# Mutating a nanobody against a Frankiaceae anti-sigma factor antagonist

Our starting design was a nanobody of 113 residues, modelled against an anti-sigma factor antagonist from Frankiaceae. It sat across a strand and a helix of the target, with all three of its CDR loops in contact.

The target sequence: MYPSVRVEVSGRQAVVVRPIGDVDYSSLEPLREALLDARIAGVRDIVVDLAEVSFMDSQGLAVILFAHQRQRSVGGRLILRSPSEEIARLLCVTNVAHVIDVESGNSQRDPAAPRAGGEAPRRSQWRG

The starting nanobody: QVQLVESGGGLVQPGRSLRLSCAASGYTFGILLMAWYRQAPGKQRELVASIPILGGTEYADSVKGRFTISRDNGKNTVYLQMNSLKPEDTAVYYCNVRPYDYWGQGTQVTVSS

A model of the two together, with the target as the first chain:
Amino acid sequence: MYPSVRVEVSGRQAVVVRPIGDVDYSSLEPLREALLDARIAGVRDIVVDLAEVSFMDSQGLAVILFAHQRQRSVGGRLILRSPSEEIARLLCVTNVAHVIDVESGNSQRDPAAPRAGGEAPRRSQWRG
Amino acid sequence: QVQLVESGGGLVQPGRSLRLSCAASGYTFGILLMAWYRQAPGKQRELVASIPILGGTEYADSVKGRFTISRDNGKNTVYLQMNSLKPEDTAVYYCNVRPYDYWGQGTQVTVSS
């Protein structure tokens, strides 16, 4: 059986936490525990990778927001990565995207990105 | 998906030392915290020592100064050096990793004259 949340150490003081499937009231506890374990383990920077999240409710968002504040309290940060269009819309409607940095996962540009022959590509403000 | 194998337990006289080892195998990429717990007969399991992937170790008050936890991240192995053992240290010692809260089967430590 594979865990519903994958955790991977990514360089010094950084961890990627990747929930899989639904993150809602009935399924959020593995995510909550992984985020707490990262904090206890001294991890400063957390990336929550949403690429495999199919659904999220307000309880799942609350878990993420709480972990974000917890990381800030120790001088670290929590960011979100690779939300689907549906999850990205949820993050915008709830204003979570104004509180937590959100980045696209694969540097795939906006579909309206300029073609060769006369334009500047759109660049992410996030520079890792 | 993480398997933990403890070793190093045994019967020793008071004042002697033992070193416990716990090797983790399987999906070890995300191991953040490694710890030793112990459970004496008739008592609840208690934390003995923990070692996070980053930062400082923690110890139960009853073992501070006598026990030392360490880890070898390249081998995904945690150790517990137990010096100046007392009869009160008699217990089954369990290895634990987080996240996912995996446990080993335990190794018996008996301190008796």

Residues are numbered sequentially along each chain, not by an antibody scheme. Nothing was measured in a lab: the structures and the outcomes were all computed.

In CDR1, Tyr27 and Gly30 hydrogen-bonded to the backbone of target Val7, while Leu32 and Leu33 lay against the helix running through target Asp37 and Ala41. CDR2 covered the end of that helix and the nearby loops. From CDR3, Arg98 formed a salt bridge with target Asp37, and Tyr100 reached toward the target's N-terminus.

## G56D

We begin in CDR2, where Gly56, which had no lasting contact with the target, became aspartate. Predicted binding was reduced. The aspartate found no partner either, and Gly30 lost its backbone hydrogen bond to target Val7. The loop may have needed glycine's flexibility, though the contacts leave the cause open.

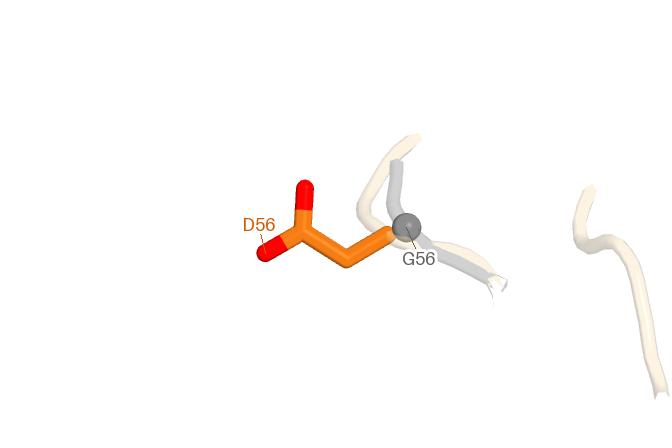
G56D, with no target residue near enough to draw; close-ups show the old side chain in gray, the new one in orange and target residues in blue. Each close-up shows one of several predicted models, with close polar atoms joined by dashes; the discussion ignores those that don't recur across predictions.

## Y27R

Tyr27 in CDR1, hydrogen-bonded to the backbone of target Val7, was changed to arginine. This mutation reduced predicted binding. The hydrogen bond disappeared and the arginine sat near target Arg6, although Phe29 gained contact with target Glu8. Repulsion between the positive charges is a plausible cause.

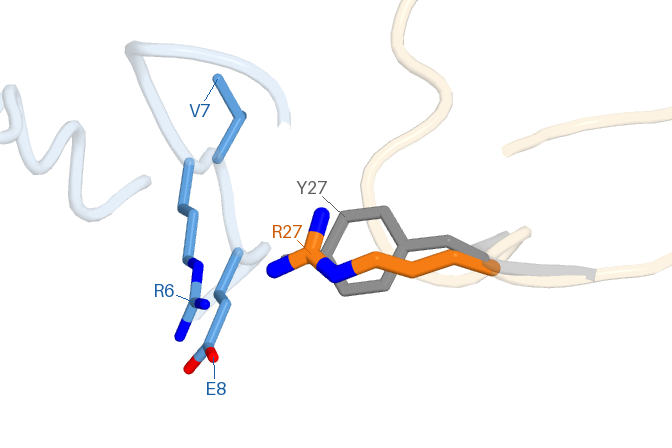
Y27R with target Arg6, Val7 and Glu8.

## Y100P

In CDR3, proline replaced Tyr100, which had rested on target Pro3 and Val5 and hydrogen-bonded to the backbone of Val5 and Val7. Predicted binding was greatly reduced, and the complex could not be placed reliably. With no contacts to read, we can only suspect that a rigid proline directly after Pro99 distorted the loop.

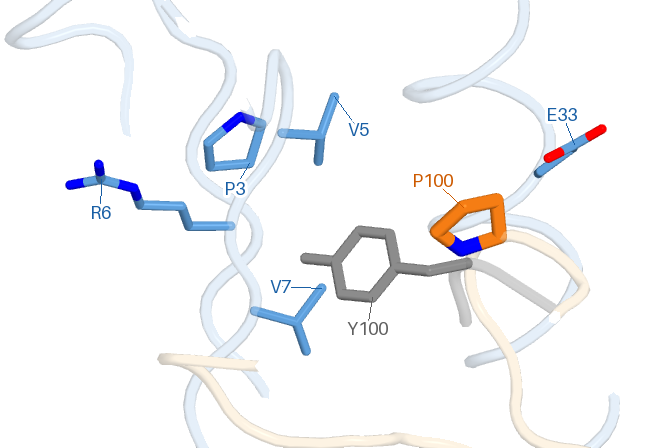
Y100P with target Pro3, Val5, Arg6, Val7 and Glu33.

## L54F

Leu54 in CDR2 became phenylalanine. The leucine had lain against target Gln13, Gly42 and Val43, with a backbone hydrogen bond to Ala41. Predicted binding improved, making this the best design so far. Phenylalanine kept the same partners, and its broad ring probably covered them more fully. Elsewhere, Phe29 settled against target Arg6 and Tyr27 gave up its hydrogen bond.

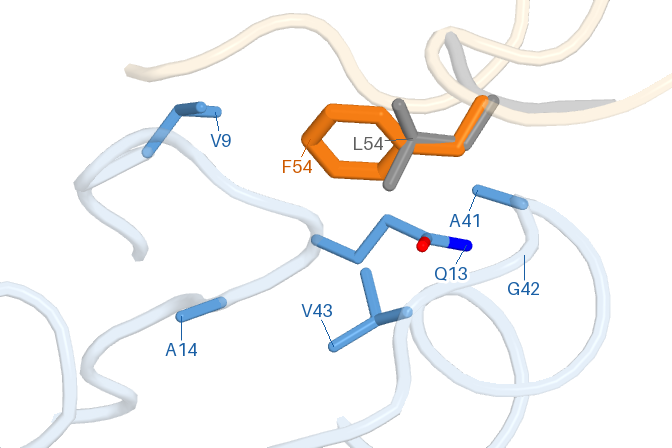
L54F with target Val9, Gln13, Ala41, Gly42 and Val43.

## F54Y

The next mutant added a hydroxyl to Phe54, the ring lying on target Gln13, Gly42 and Val43. Predicted binding was essentially unchanged, so phenylalanine stayed. Tyrosine preserved the contacts and added hydrogen bonds to the backbone of target Gly11 and Gln13. Those bonds may only have repaid the cost of taking the hydroxyl away from water.

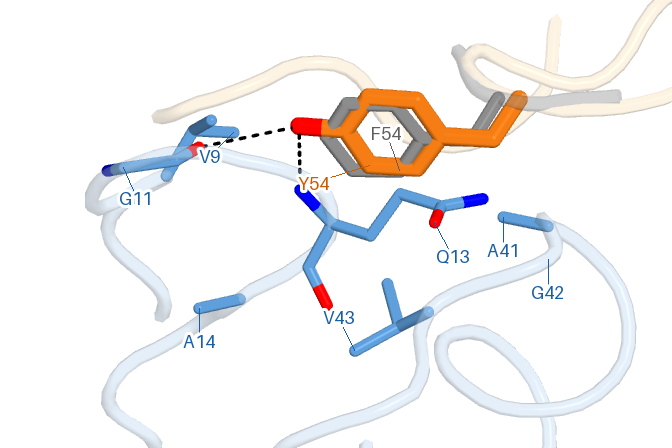
F54Y with target Gly11, Gln13, Ala41, Gly42 and Val43.

## L33Y

Back in CDR1, tyrosine took the place of Leu33, which spanned Asp37, Ile40 and Ala41 on the target helix. The result was reduced predicted binding. Tyrosine held on to Ile40 alone, suggesting that its long, flat side chain could not follow the helix surface as leucine had.

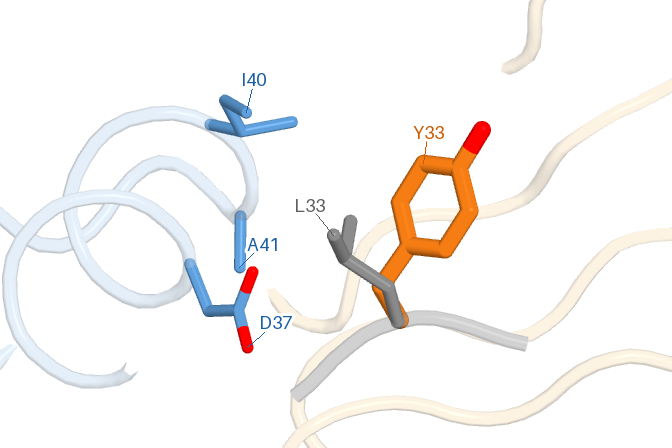
L33Y with target Asp37, Ile40 and Ala41.

## Y100G

Glycine removed the whole side chain of Tyr100, which had touched target Pro3 and Val5 and bonded to the backbone of Val5 and Val7. Predicted binding improved, and the mutation joined L54F in the best design so far. Glycine made no persistent contact, but Pro99 came against target Ala34, while Ile53 eased off target Val9. Perhaps a more flexible CDR3 settled better on the helix. That would also fit the proline result: backbone freedom seemed to matter more here than tyrosine's contacts.

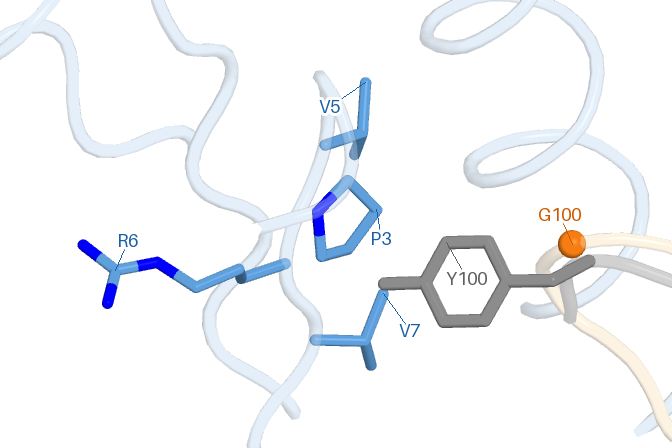
Y100G with target Pro3, Val5, Arg6 and Val7.

## F54W

Phe54, still resting on target Gln13, Gly42 and Val43, was enlarged to tryptophan. Predicted binding was reduced. Tryptophan kept those contacts and also reached target Val9 and Arg12, but Leu32 lost target Asp37 and Pro99 lost target Ala34. The larger ring may have levered the nanobody away from the helix.

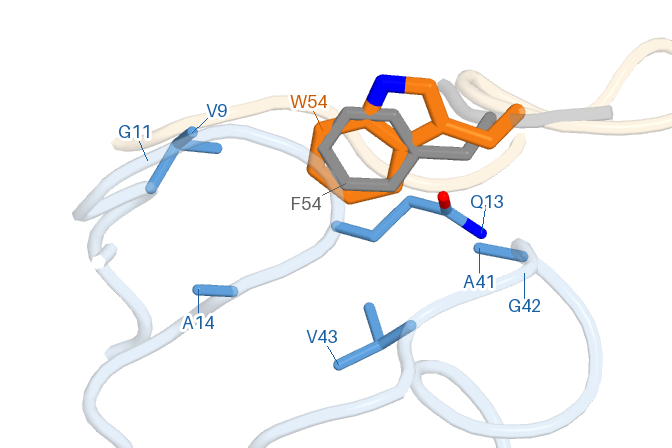
F54W with target Val9, Gln13, Ala41, Gly42 and Val43.

## P52L

Pro52 in CDR2, which sat against target Ala41, was mutated to leucine. A large reduction in predicted binding followed, and no trustworthy arrangement of the complex emerged. Proline may have held the loop in shape, or leucine may have been too large for so close an approach to the helix.

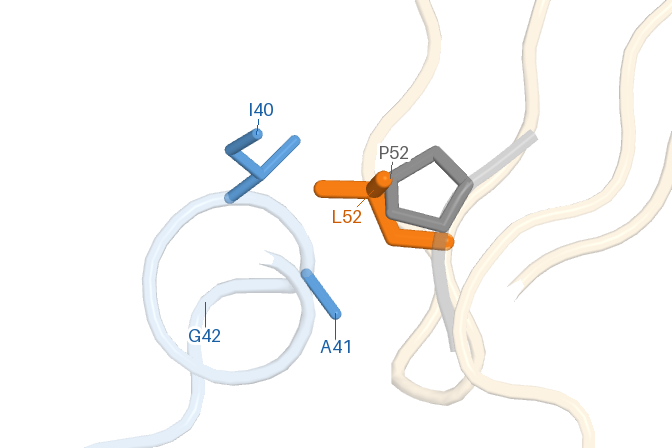
P52L with target Ile40, Ala41 and Gly42.

## F54H

Histidine put a smaller, polar ring in place of Phe54, over target Gln13, Gly42 and Val43. Predicted binding was sharply reduced. Histidine retained those partners and hydrogen-bonded to the Gln13 backbone, but the nanobody shifted: Phe29 met target Val7, Ile53 met target Val9, and Pro99 left target Ala34. The site probably needed a substantial nonpolar surface, which leucine and the larger rings supplied better.

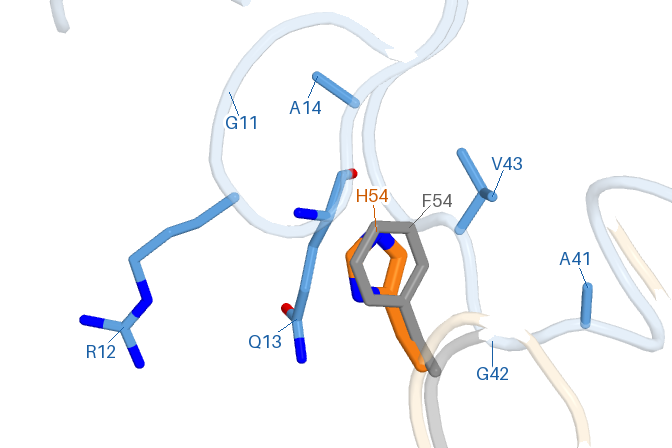
F54H with target Arg12, Gln13, Ala41, Gly42 and Val43.

## I53F

Next door, Ile53, by now only grazing target Val9 and Ala41, became phenylalanine. This mutant showed reduced predicted binding. The ring settled on Val9, as did Phe54, and Leu32 gained contact with target Ala41. These added contacts do not explain the decline.

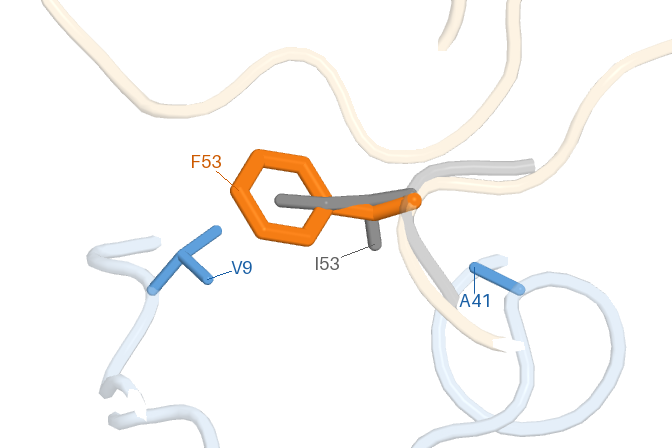
I53F with target Val9 and Ala41.

## L32V

Leu32 in CDR1 was shortened to valine. The leucine had reached between the target's strand and helix, touching Val7, Asp37 and Ala38. Predicted binding was greatly reduced. Valine touched Asp37 and Ala41 but missed Val7 and Ala38, so it was probably too short to fill this largely nonpolar space.

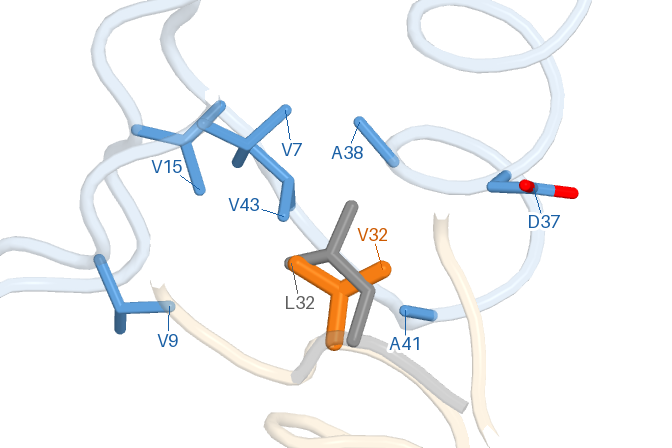
L32V with target Val7, Val9, Val15, Asp37, Ala38, Ala41 and Val43.

## G30Q

Gly30 in CDR1, whose backbone hydrogen-bonded to that of target Val7, was replaced by glutamine. Predicted binding stayed about the same, and glycine was retained. The backbone bond survived, Gln30 and Phe54 both touched target Val9, and Pro99 lost contact with target Val7. There was apparently room for a side chain, but little to gain from this one.

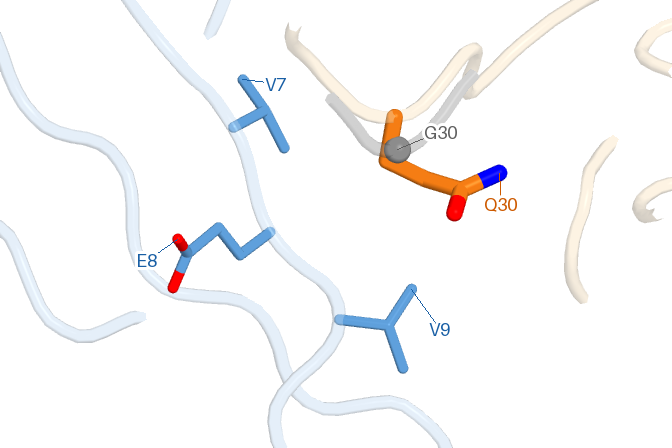
G30Q with target Val7, Glu8 and Val9.

## F29S

The adjacent Phe29, lying against target Pro3 and Arg6, became serine. Predicted binding improved, and the best design so far now carried F29S+L54F+Y100G. Serine hydrogen-bonded to the backbone of target Val7, and Ile53 regained its contact with target Val9. A small polar residue probably suited the strand's exposed backbone better than a bulky ring, securing CDR1 beside the bond from Gly30.

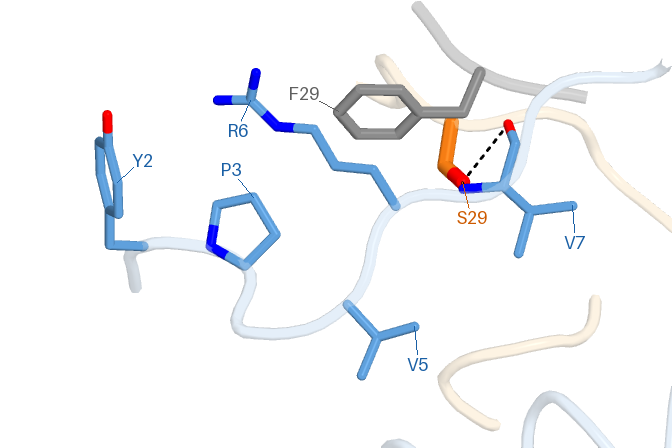
F29S with target Tyr2, Pro3, Val5, Arg6 and Val7.

## F54E

Glutamate brought a negative charge to the position of Phe54, which now touched target Arg12 as well as Gln13, Gly42 and Val43. The reduction in predicted binding was large. Glutamate hydrogen-bonded to the Gln13 backbone and kept most of the contacts, but formed no salt bridge with Arg12. Ile53 gained target Ala41, while Leu33 lost target Asp37. As with histidine, a hydrogen bond apparently could not make up for lost nonpolar surface, and partly burying a charge may have added to the cost.

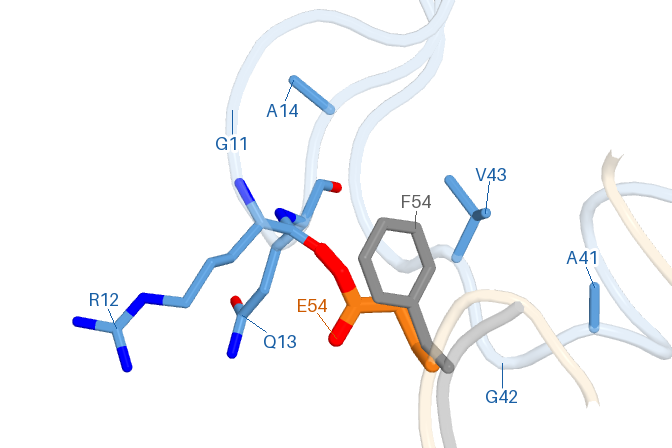
F54E with target Arg12, Gln13, Ala41, Gly42 and Val43.

## G30P

Proline was substituted for Gly30, the residue paired backbone to backbone with target Val7. Predicted binding was severely reduced. Proline touched target Glu8 and Val9, but the hydrogen bond was gone, and Ile53 lost target Val9. Unlike glycine and glutamine, proline has no backbone NH to donate, which probably broke the pairing with the strand.

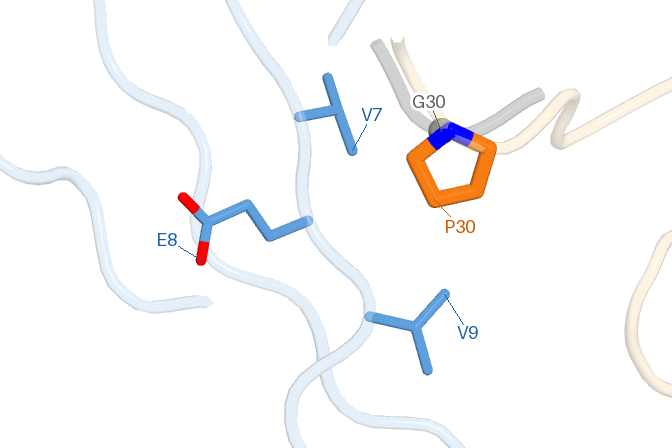
G30P with target Val7, Glu8 and Val9.

## F29S+L54F+Y100G

The best design overall carried these three mutations. Its predicted binding was greatly improved over the start, and its interface was modelled with confidence. In that complex, Arg98 formed salt bridges with both Glu33 and Asp37 of the target, and the backbone of Gly100 hydrogen-bonded to Glu33.

Its sequence: QVQLVESGGGLVQPGRSLRLSCAASGYTSGILLMAWYRQAPGKQRELVASIPIFGGTEYADSVKGRFTISRDNGKNTVYLQMNSLKPEDTAVYYCNVRPGDYWGQGTQVTVSS

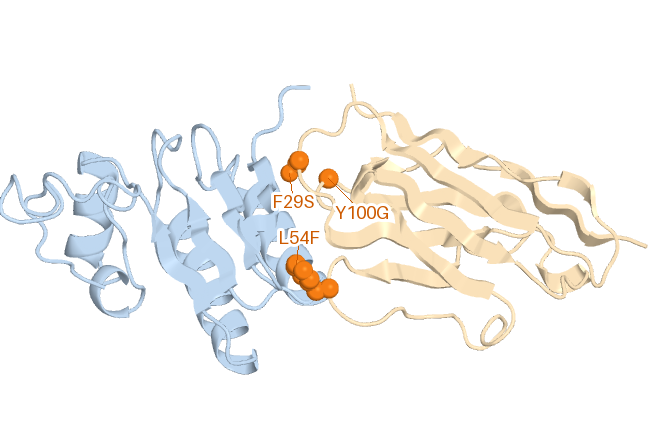
The whole final complex, with the target in pale blue, the nanobody in pale orange and the side chains that differ from the start as orange spheres.

## What this target wants from a binder

Along the target's strand, the predictions favored hydrogen bonds to the backbone of Val7, made by a small polar serine at binder position 29 and an available backbone at 30, where glycine and glutamine both served. Between strand and helix, they favored a leucine at 32, long enough to reach target Val7 and Ala38, with another at 33 lying across target Asp37, Ile40 and Ala41.

Over target Gln13, Gly42 and Val43, they favored phenylalanine or tyrosine at binder position 54, alongside Pro52 and Ile53. In CDR3, they favored a flexible glycine at 100. Arg98 met the helix's acidic residues and Pro99 rested on target Ala34, though neither was mutated to test its contribution.

The predictions argued against proline at binder positions 30 and 100, a shorter side chain at 32, bulkier ones at 33, 52 and 53, and histidine, glutamate or tryptophan at 54. They also disfavored arginine at 27, near target Arg6, and aspartate at 56. Throughout, extra contacts alone did not ensure better predicted binding; the predictions appeared to favor side chains that fitted their own site while leaving the rest of the nanobody well seated.